# Design review: a minibinder against the GRK3 PH domain

The target was the PH domain of rat G protein-coupled receptor kinase 3: DCIMHGYMLKLGNPFLTQWQRRYFYLFPNRLEWRGEGESRQNLLTMEQIMSVEETQIKDRKCILLRVKGGKQFVLQCESDPEFAQWLKELTCTFN

The starting design was a 79-residue, four-helix minibinder: NYLSPEELKELYAAAKEIARKAGVKEEEQLKLIGIMKSNYSPSQLKKMVKAAIKFLDTKDEKEFEREVNEIIEEGERQQ

In silico complex, binder last:
Amino acid sequence: DCIMHGYMLKLGNPFLTQWQRRYFYLFPNRLEWRGEGESRQNLLTMEQIMSVEETQIKDRKCILLRVKGGKQFVLQCESDPEFAQWLKELTCTFN
Amino acid sequence: NYLSPEELKELYAAAKEIARKAGVKEEEQLKLIGIMKSNYSPSQLKKMVKAAIKFLDTKDEKEFEREVNEIIEEGERQQ
Repeated sequence: DCIMHGYMLKLGNPFLTQWQRRYFYLFPNRLEWRGEGESRQNLLTMEQIMSVEETQIKDRKCILLRVKGGKQFVLQCESDPEFAQWLKELTCTFN
Repeated sequence: NYLSPEELKELYAAAKEIARKAGVKEEEQLKLIGIMKSNYSPSQLKKMVKAAIKFLDTKDEKEFEREVNEIIEEGERQQ
């Protein structure tokens, strides 16, 4: 069922390059996350994800998700092993 | 509802200046602006640009953070 789960930083305020810590769950058909104290769950279905790419912001490796409709999500991981694992699992799952 | 040419020019100017001062390279500045344009409605962007222009004058980073975060969160609740 759940392929992988853990904390990642999601880009919030792009003007200040502000990151929001969110807990993510990856399932075969969707990616879910929730912020601290939020009652509402956020999700992206795998069908909504058009690409999973590596990019860089301020010399930090990031995962860029391009979504149907044009929205883009930028994620950072706390360690290089976690980054490699999330990038791999997201890439395999959305295909 | 969309950004006028004048409003778009203001978005680029404010976003690039803030990013430049934070040490963000030019190609990354354009990437961040692209993300803004992709992720937020014209109404949200207009509010954000006003907050950014105020920030460039006042240098009050915490107030800017609060204003932008509220604009983003308001949009999410209205989904």

The site centred on a target loop carrying Pro14, Phe15 and Leu16. Binder residues Leu11, Ala15, Ile18, Met36, Met48, Ala52 and Phe64 surrounded that loop's phenylalanine, while binder helix 2 also reached the target's Thr55–Lys58 segment and its strand residue Gln72. All structures and binding outcomes here were computed, not measured.

## 1. Positions 31, 36 and 38

In the presence of Lys31→Tyr, Met36→Tyr and Ser38→Asn, predicted binding was diminished relative to the parent, here the starting design. Binder Tyr36 hydrogen-bonded to the backbones of target Leu11 and Val74 but left Phe15, and positions 31 and 38 lost their bonds to target Gln56 and Gln72, respectively. The binder shifted, suggesting that the new contacts competed with the original fit.

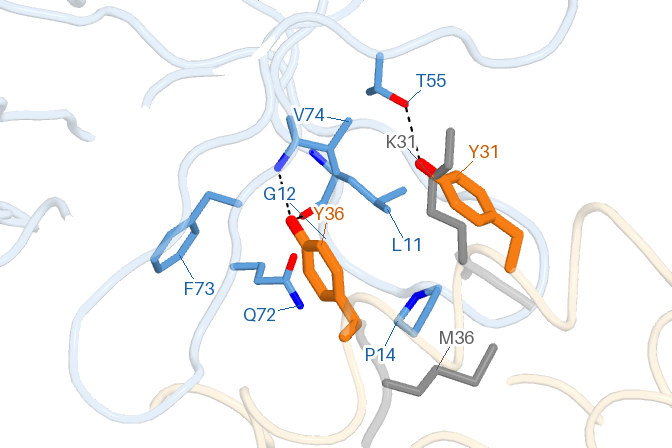
Met36→Tyr and Lys31→Tyr, with old side chains gray, new ones orange, and target residues including Leu11, Pro14, Thr55 and Val74 blue. Here and below, any dashes link polar atoms that lie close in one sampled model; some don't hold up in repeat predictions, and the text doesn't count them.

## 2. Position 18

Put simply, Ile18→Leu made the modelled binder stick less tightly. Leucine still lay against target Phe15, but binder Met36 lost that ring and Glu28 lost target Ile57. Despite new contacts with the loop, the altered branching may have disturbed neighbouring packing.

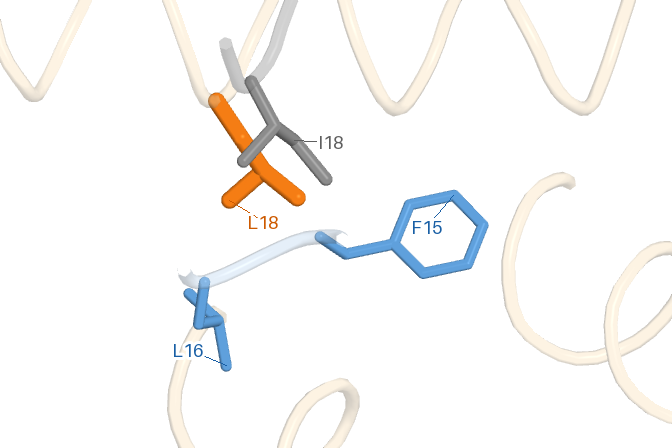
Ile18→Leu beside target Phe15 and Leu16.

## 3. Position 22

After Ala22→Glu, predicted affinity was about the same, and the parent was retained. Alanine had only grazed target Lys58, whereas glutamate formed a salt bridge and a backbone hydrogen bond with it and met target Leu16. The cost of stripping water from the charges may have offset these gains.

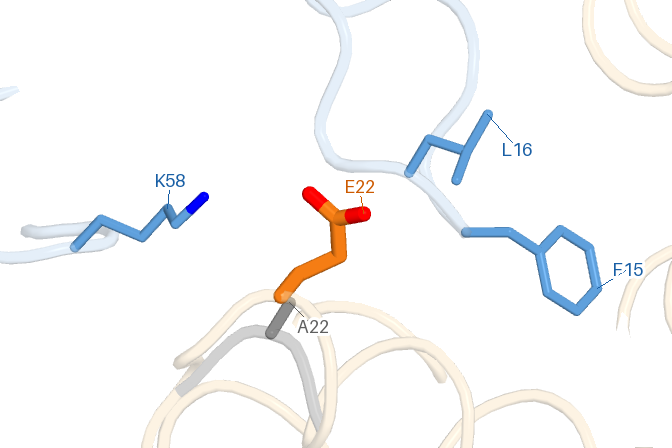
Ala22→Glu with target Phe15, Leu16 and Lys58.

## 4. Position 39

With Asn39→Asp present, computed binding was greatly diminished. Asparagine had hydrogen-bonded to the backbone of target Gln72; the mutant could not be placed reliably. Aspartate is similar in size but charged and lacks the amide NH₂, so a hydrogen-bond donor probably mattered here.

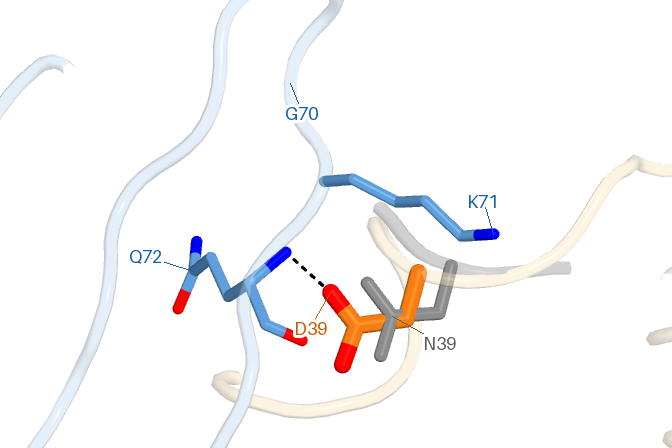
Asn39→Asp near target Gly70, Lys71 and Gln72.

## 5. Positions 18 and 65

Together, Ile18→Asn and Glu65→Tyr loosened the predicted hold on the target. Binder Tyr65 added target Gln18 to the existing Leu16 contact, but position 18 traded target Phe15 for Leu16, and binder Ala52 also left the ring. A polar amide plausibly suited the phenylalanine's hydrophobic surroundings poorly, though neither mutation was tested alone.

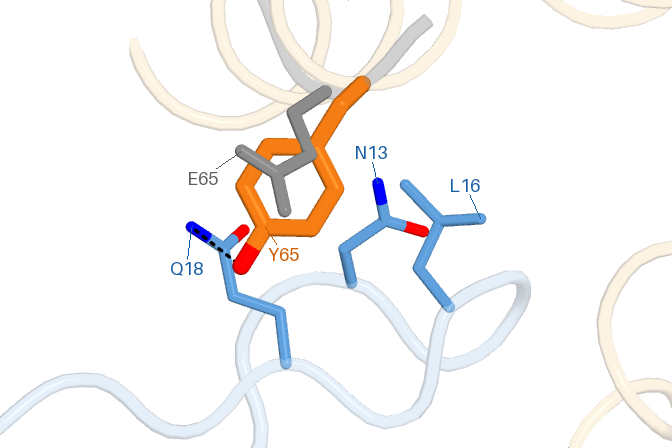
Glu65→Tyr with target Asn13, Leu16 and Gln18.

## 6. Positions 15, 28 and 61

After Ala15→Lys, Glu28→Arg and Glu61→Arg, expected affinity was far lower. Binder Arg28 formed a salt bridge with target Asp59, replacing glutamate's contacts with Ile57 and the Lys58 backbone. Binder Lys15 and Arg61 still touched target Phe15 and Leu16, respectively, where positive charge beside hydrophobic groups may have been costly.

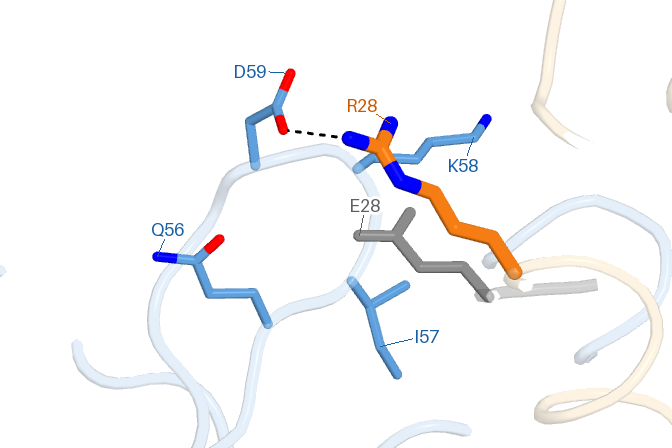
Glu28→Arg alongside target Gln56, Ile57, Lys58 and Asp59.

## 7. Position 35

In the presence of Ile35→Tyr, predicted binding was enhanced, and this mutant became the parent. Isoleucine had scarcely reached target Leu11, Gln72 and Val74; tyrosine packed against all three and Pro14. The larger ring apparently filled spare room between the target's loop and strands. Binder Ala22 also gained a backbone bond to target Lys58, while binder Tyr40 lost target Pro14.

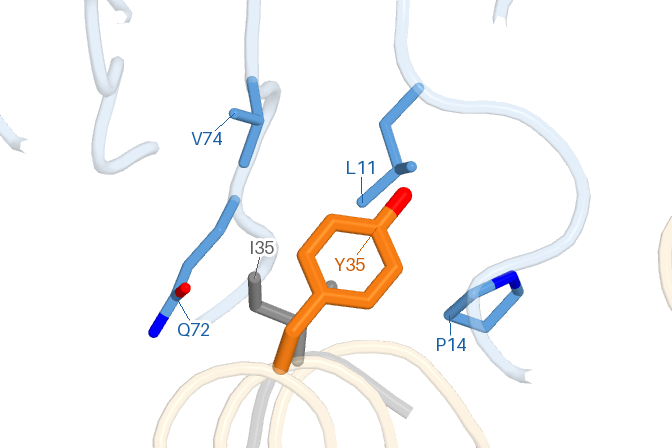
Ile35→Tyr among target Leu11, Pro14, Gln72 and Val74.

## 8. Position 32

Simply put, Leu32→Lys made the modelled binder stick far less tightly. Leucine had lightly touched target Leu11, Pro14, Thr17 and Ile57. Lysine reached target Leu11, Trp19 and the Leu16 backbone, but the binder moved, breaking the salt bridge from its Lys25 to target Asp59. This mostly nonpolar patch may not have accommodated a charge without rearranging.

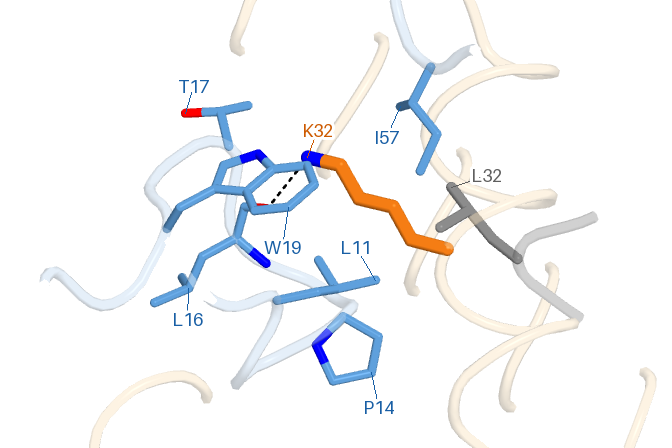
Leu32→Lys with target Leu11, Leu16, Trp19 and Ile57.

## 9. Positions 38 and 65

After Ser38→Ala and Glu65→Ala, computed affinity was higher, and both were carried forward. Binder Ala38 stayed against target Gln72 without serine's hydrogen bond, Ala65 largely withdrew from target Gln18, and binder Tyr40 regained target Pro14. These contacts did not clearly explain the gain or show which mutation supplied it.

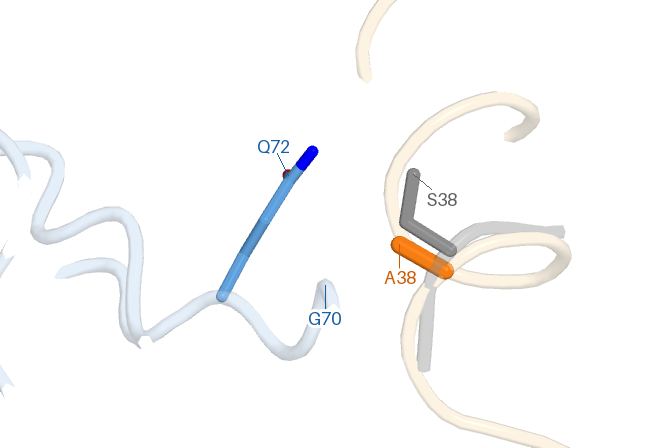
Ser38→Ala beside target Gly70 and Gln72.

## 10. Positions 19, 32 and 35

With Ala19→Gly, Leu32→Phe and Tyr35→Thr, predicted binding fell sharply. Binder Thr35 hydrogen-bonded to target Gln72 but gave up tyrosine's broad packing and its bond to the target Leu11 backbone. Binder Phe32 met target Pro14 and Ile57 in a shifted complex. Losing the tyrosine ring likely contributed.

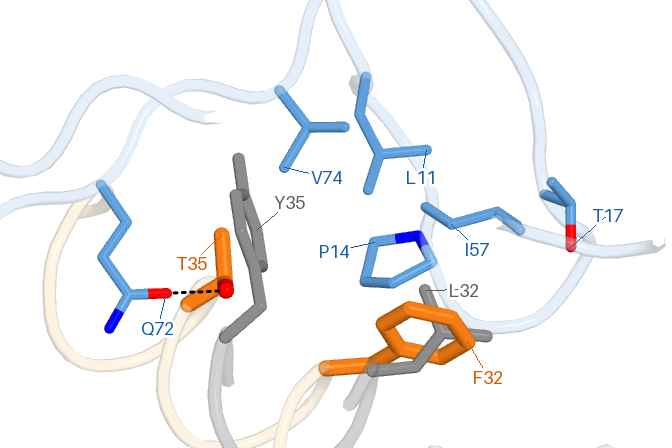
Leu32→Phe and Tyr35→Thr with target Leu11, Pro14, Ile57 and Gln72.

## 11. Positions 28, 36 and 39

In short, Glu28→Leu, Met36→Tyr and Asn39→Ser were predicted to make the binder stick far less tightly. The original side chains had held three parts of the target: Ile57–Lys58, Pro14–Phe15 and Gln72. No dependable arrangement emerged for the mutant, so its contacts could not be interpreted.

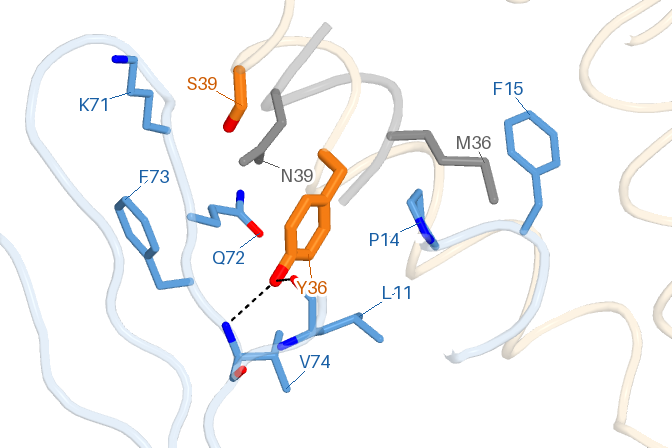
Met36→Tyr and Asn39→Ser near target Pro14, Phe15, Gln72 and Val74.

## 12. Positions 31, 38 and 55

After Lys31→Val, Ala38→Gly and Phe55→Tyr, predicted affinity was higher, and all three entered the parent. Position 31 lost its hydrogen bonds to target Thr55 and Gln56, position 38 stopped packing against target Gln72, and position 55 stayed on target Leu16. Meanwhile, binder Leu32 settled against target Ile57, and the binder's Gly34 backbone bonded to target Gln72. Smaller residues may have let helix 2 sit closer, though no mutation was isolated.

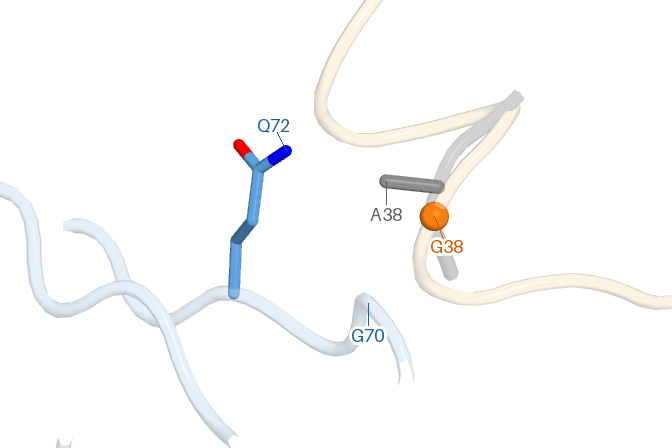
Ala38→Gly beside target Gly70 and Gln72.

## 13. Positions 38, 39 and 65

In the presence of Gly38→Ser, Asn39→Lys and Ala65→Glu, modelled binding was greatly diminished, and the binder's placement was uncertain. Two mutations restored starting residues. The third put a long, positive side chain where asparagine had fitted against target Lys71 and Gln72, possibly causing crowding or repulsion.

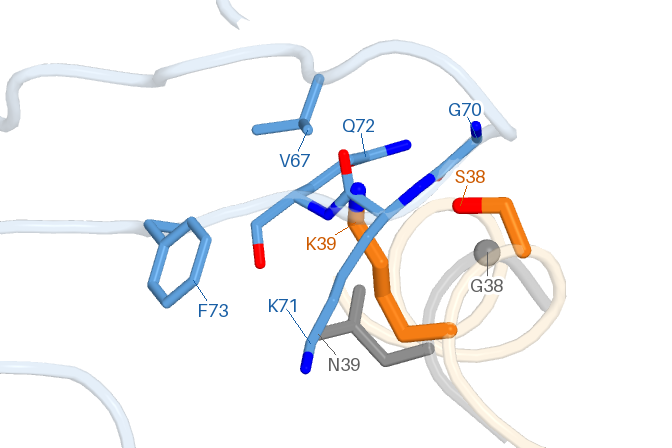
Asn39→Lys and Gly38→Ser, overlaid on the parent's pose, near target Gly70, Lys71 and Gln72.

## 14. Positions 32 and 39

Put simply, Leu32→Ile and Asn39→Tyr made the predicted grip much weaker. In the parent, leucine had contacted target Ile57 and asparagine had bonded to the target Gln72 backbone. Tyrosine may have been too bulky for that spot, but there was no trustworthy mutant complex to confirm this.

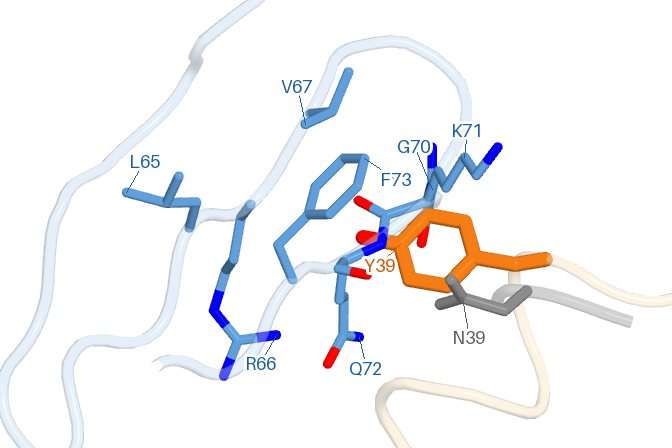
Asn39→Tyr, overlaid on the parent's pose, with target Val67, Lys71, Gln72 and Phe73.

## 15. Positions 15, 22 and 68

After Ala15→Met, Ala22→Gln and Val68→Tyr, computed affinity was far lower. All three larger side chains added contacts along target Gly12–Thr17. However, position 22 lost target Lys58, binder Tyr35 lost target Val74, and binder Asn39 stopped packing against target Gln72. Bulk around the loop may have eased helix 2 away from the strand.

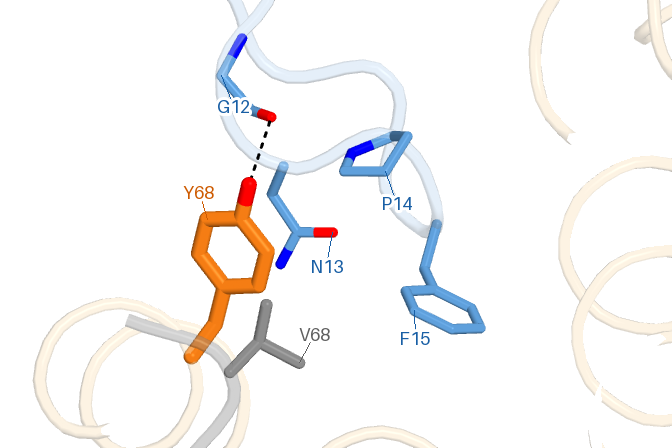
Val68→Tyr with target Gly12, Asn13, Pro14 and Phe15.

## 16. Positions 15, 64 and 68

With Ala15→Val, Phe64→Leu and Val68→His present, expected binding was diminished. Binder His68 added target Pro14 to the Asn13 contact, and binder Val15 kept target Phe15, but binder positions 11 and 64 both lost that ring. A less complete enclosure of the phenylalanine was a plausible cause.

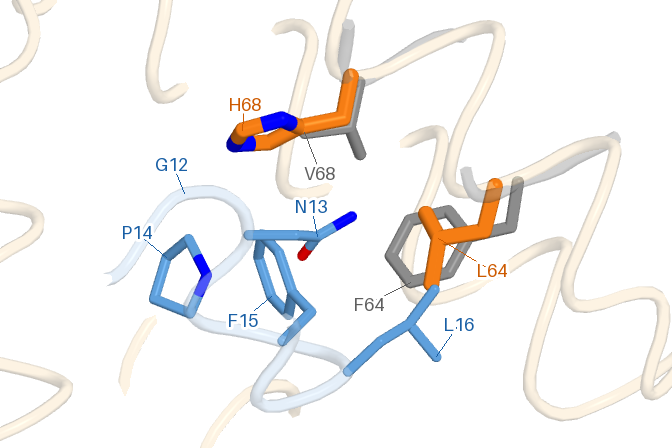
Val68→His and Phe64→Leu along target Gly12 through Leu16.

## 17. Positions 28, 31 and 39

Together, Glu28→Thr, Val31→Gln and Asn39→Leu made the modelled binder stick much less tightly. Positions 28 and 39 still touched the target but lost their hydrogen bonds to its Lys58 and Gln72 backbones, and binder Gln31 made only glancing contact. The binder shifted, consistent with losing two anchors along helix 2.

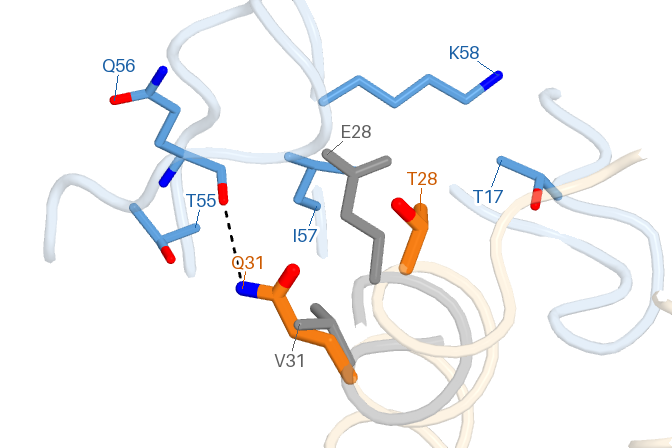
Glu28→Thr and Val31→Gln near target Thr55 through Lys58, with the parent overlaid on the new pose.

## 18. Positions 32, 35 and 64

After Leu32→Phe, Tyr35→Gly and Phe64→Leu, predicted affinity was far lower. Glycine surrendered nearly all of tyrosine's contacts, binder position 64 lost target Leu16, and the complex rearranged. Binder Phe32 reached target Leu11 and Pro14 as well as Ile57, but apparently could not replace the missing ring.

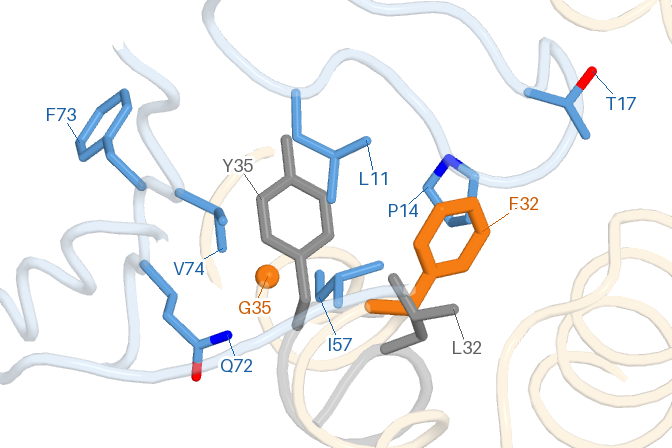
Leu32→Phe and Tyr35→Gly among target Leu11, Pro14, Ile57, Gln72 and Val74.

## The final design and the target's preferences

Mutant 12 was the best design, with far stronger predicted binding than the start, from which it differed by Lys31→Val, Ile35→Tyr, Ser38→Gly, Phe55→Tyr and Glu65→Ala.

Final sequence: NYLSPEELKELYAAAKEIARKAGVKEEEQLVLIGYMKGNYSPSQLKKMVKAAIKYLDTKDEKEFAREVNEIIEEGERQQ

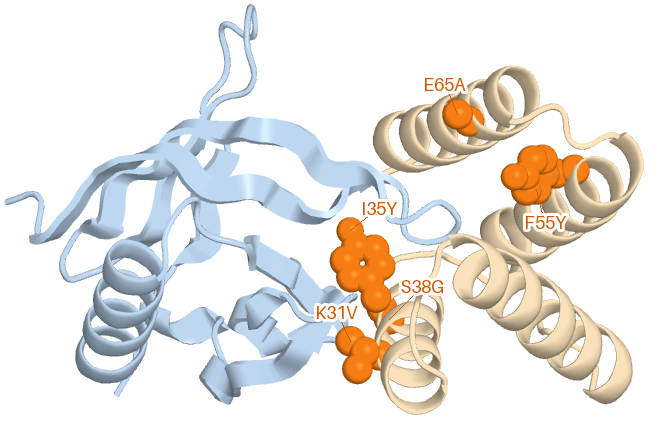
The final complex, with the target pale blue, the binder pale orange and the changed side chains as orange spheres.

The predictions favored a hydrophobic cradle for target Phe15, built from binder Leu11, Ala15, Ile18, Met36, Met48, Ala52 and Phe64. On helix 2, they favored Tyr35 spanning the target's loop and strands, the only mutation to help on its own, and Leu32 against target Ile57. Binder Glu28 and Asn39 supplied hydrogen bonds to the target backbone at Lys58 and Gln72. Smaller residues at binder positions 31, 38 and 65, and tyrosine at 55, were supported only in combination.

The clearest thing to avoid was replacing binder Asn39: every such mutant was predicted to bind far more weakly, even with aspartate as the sole change. Lysine at 32 and leucine at 18 were also disfavored individually. Combined mutants argued, less directly, against shrinking Tyr35, replacing Glu28, Met36 or Phe64, and enlarging binder positions 15 and 68. Overall, the predictions favored close packing with the two backbone anchors intact over simply adding contacts.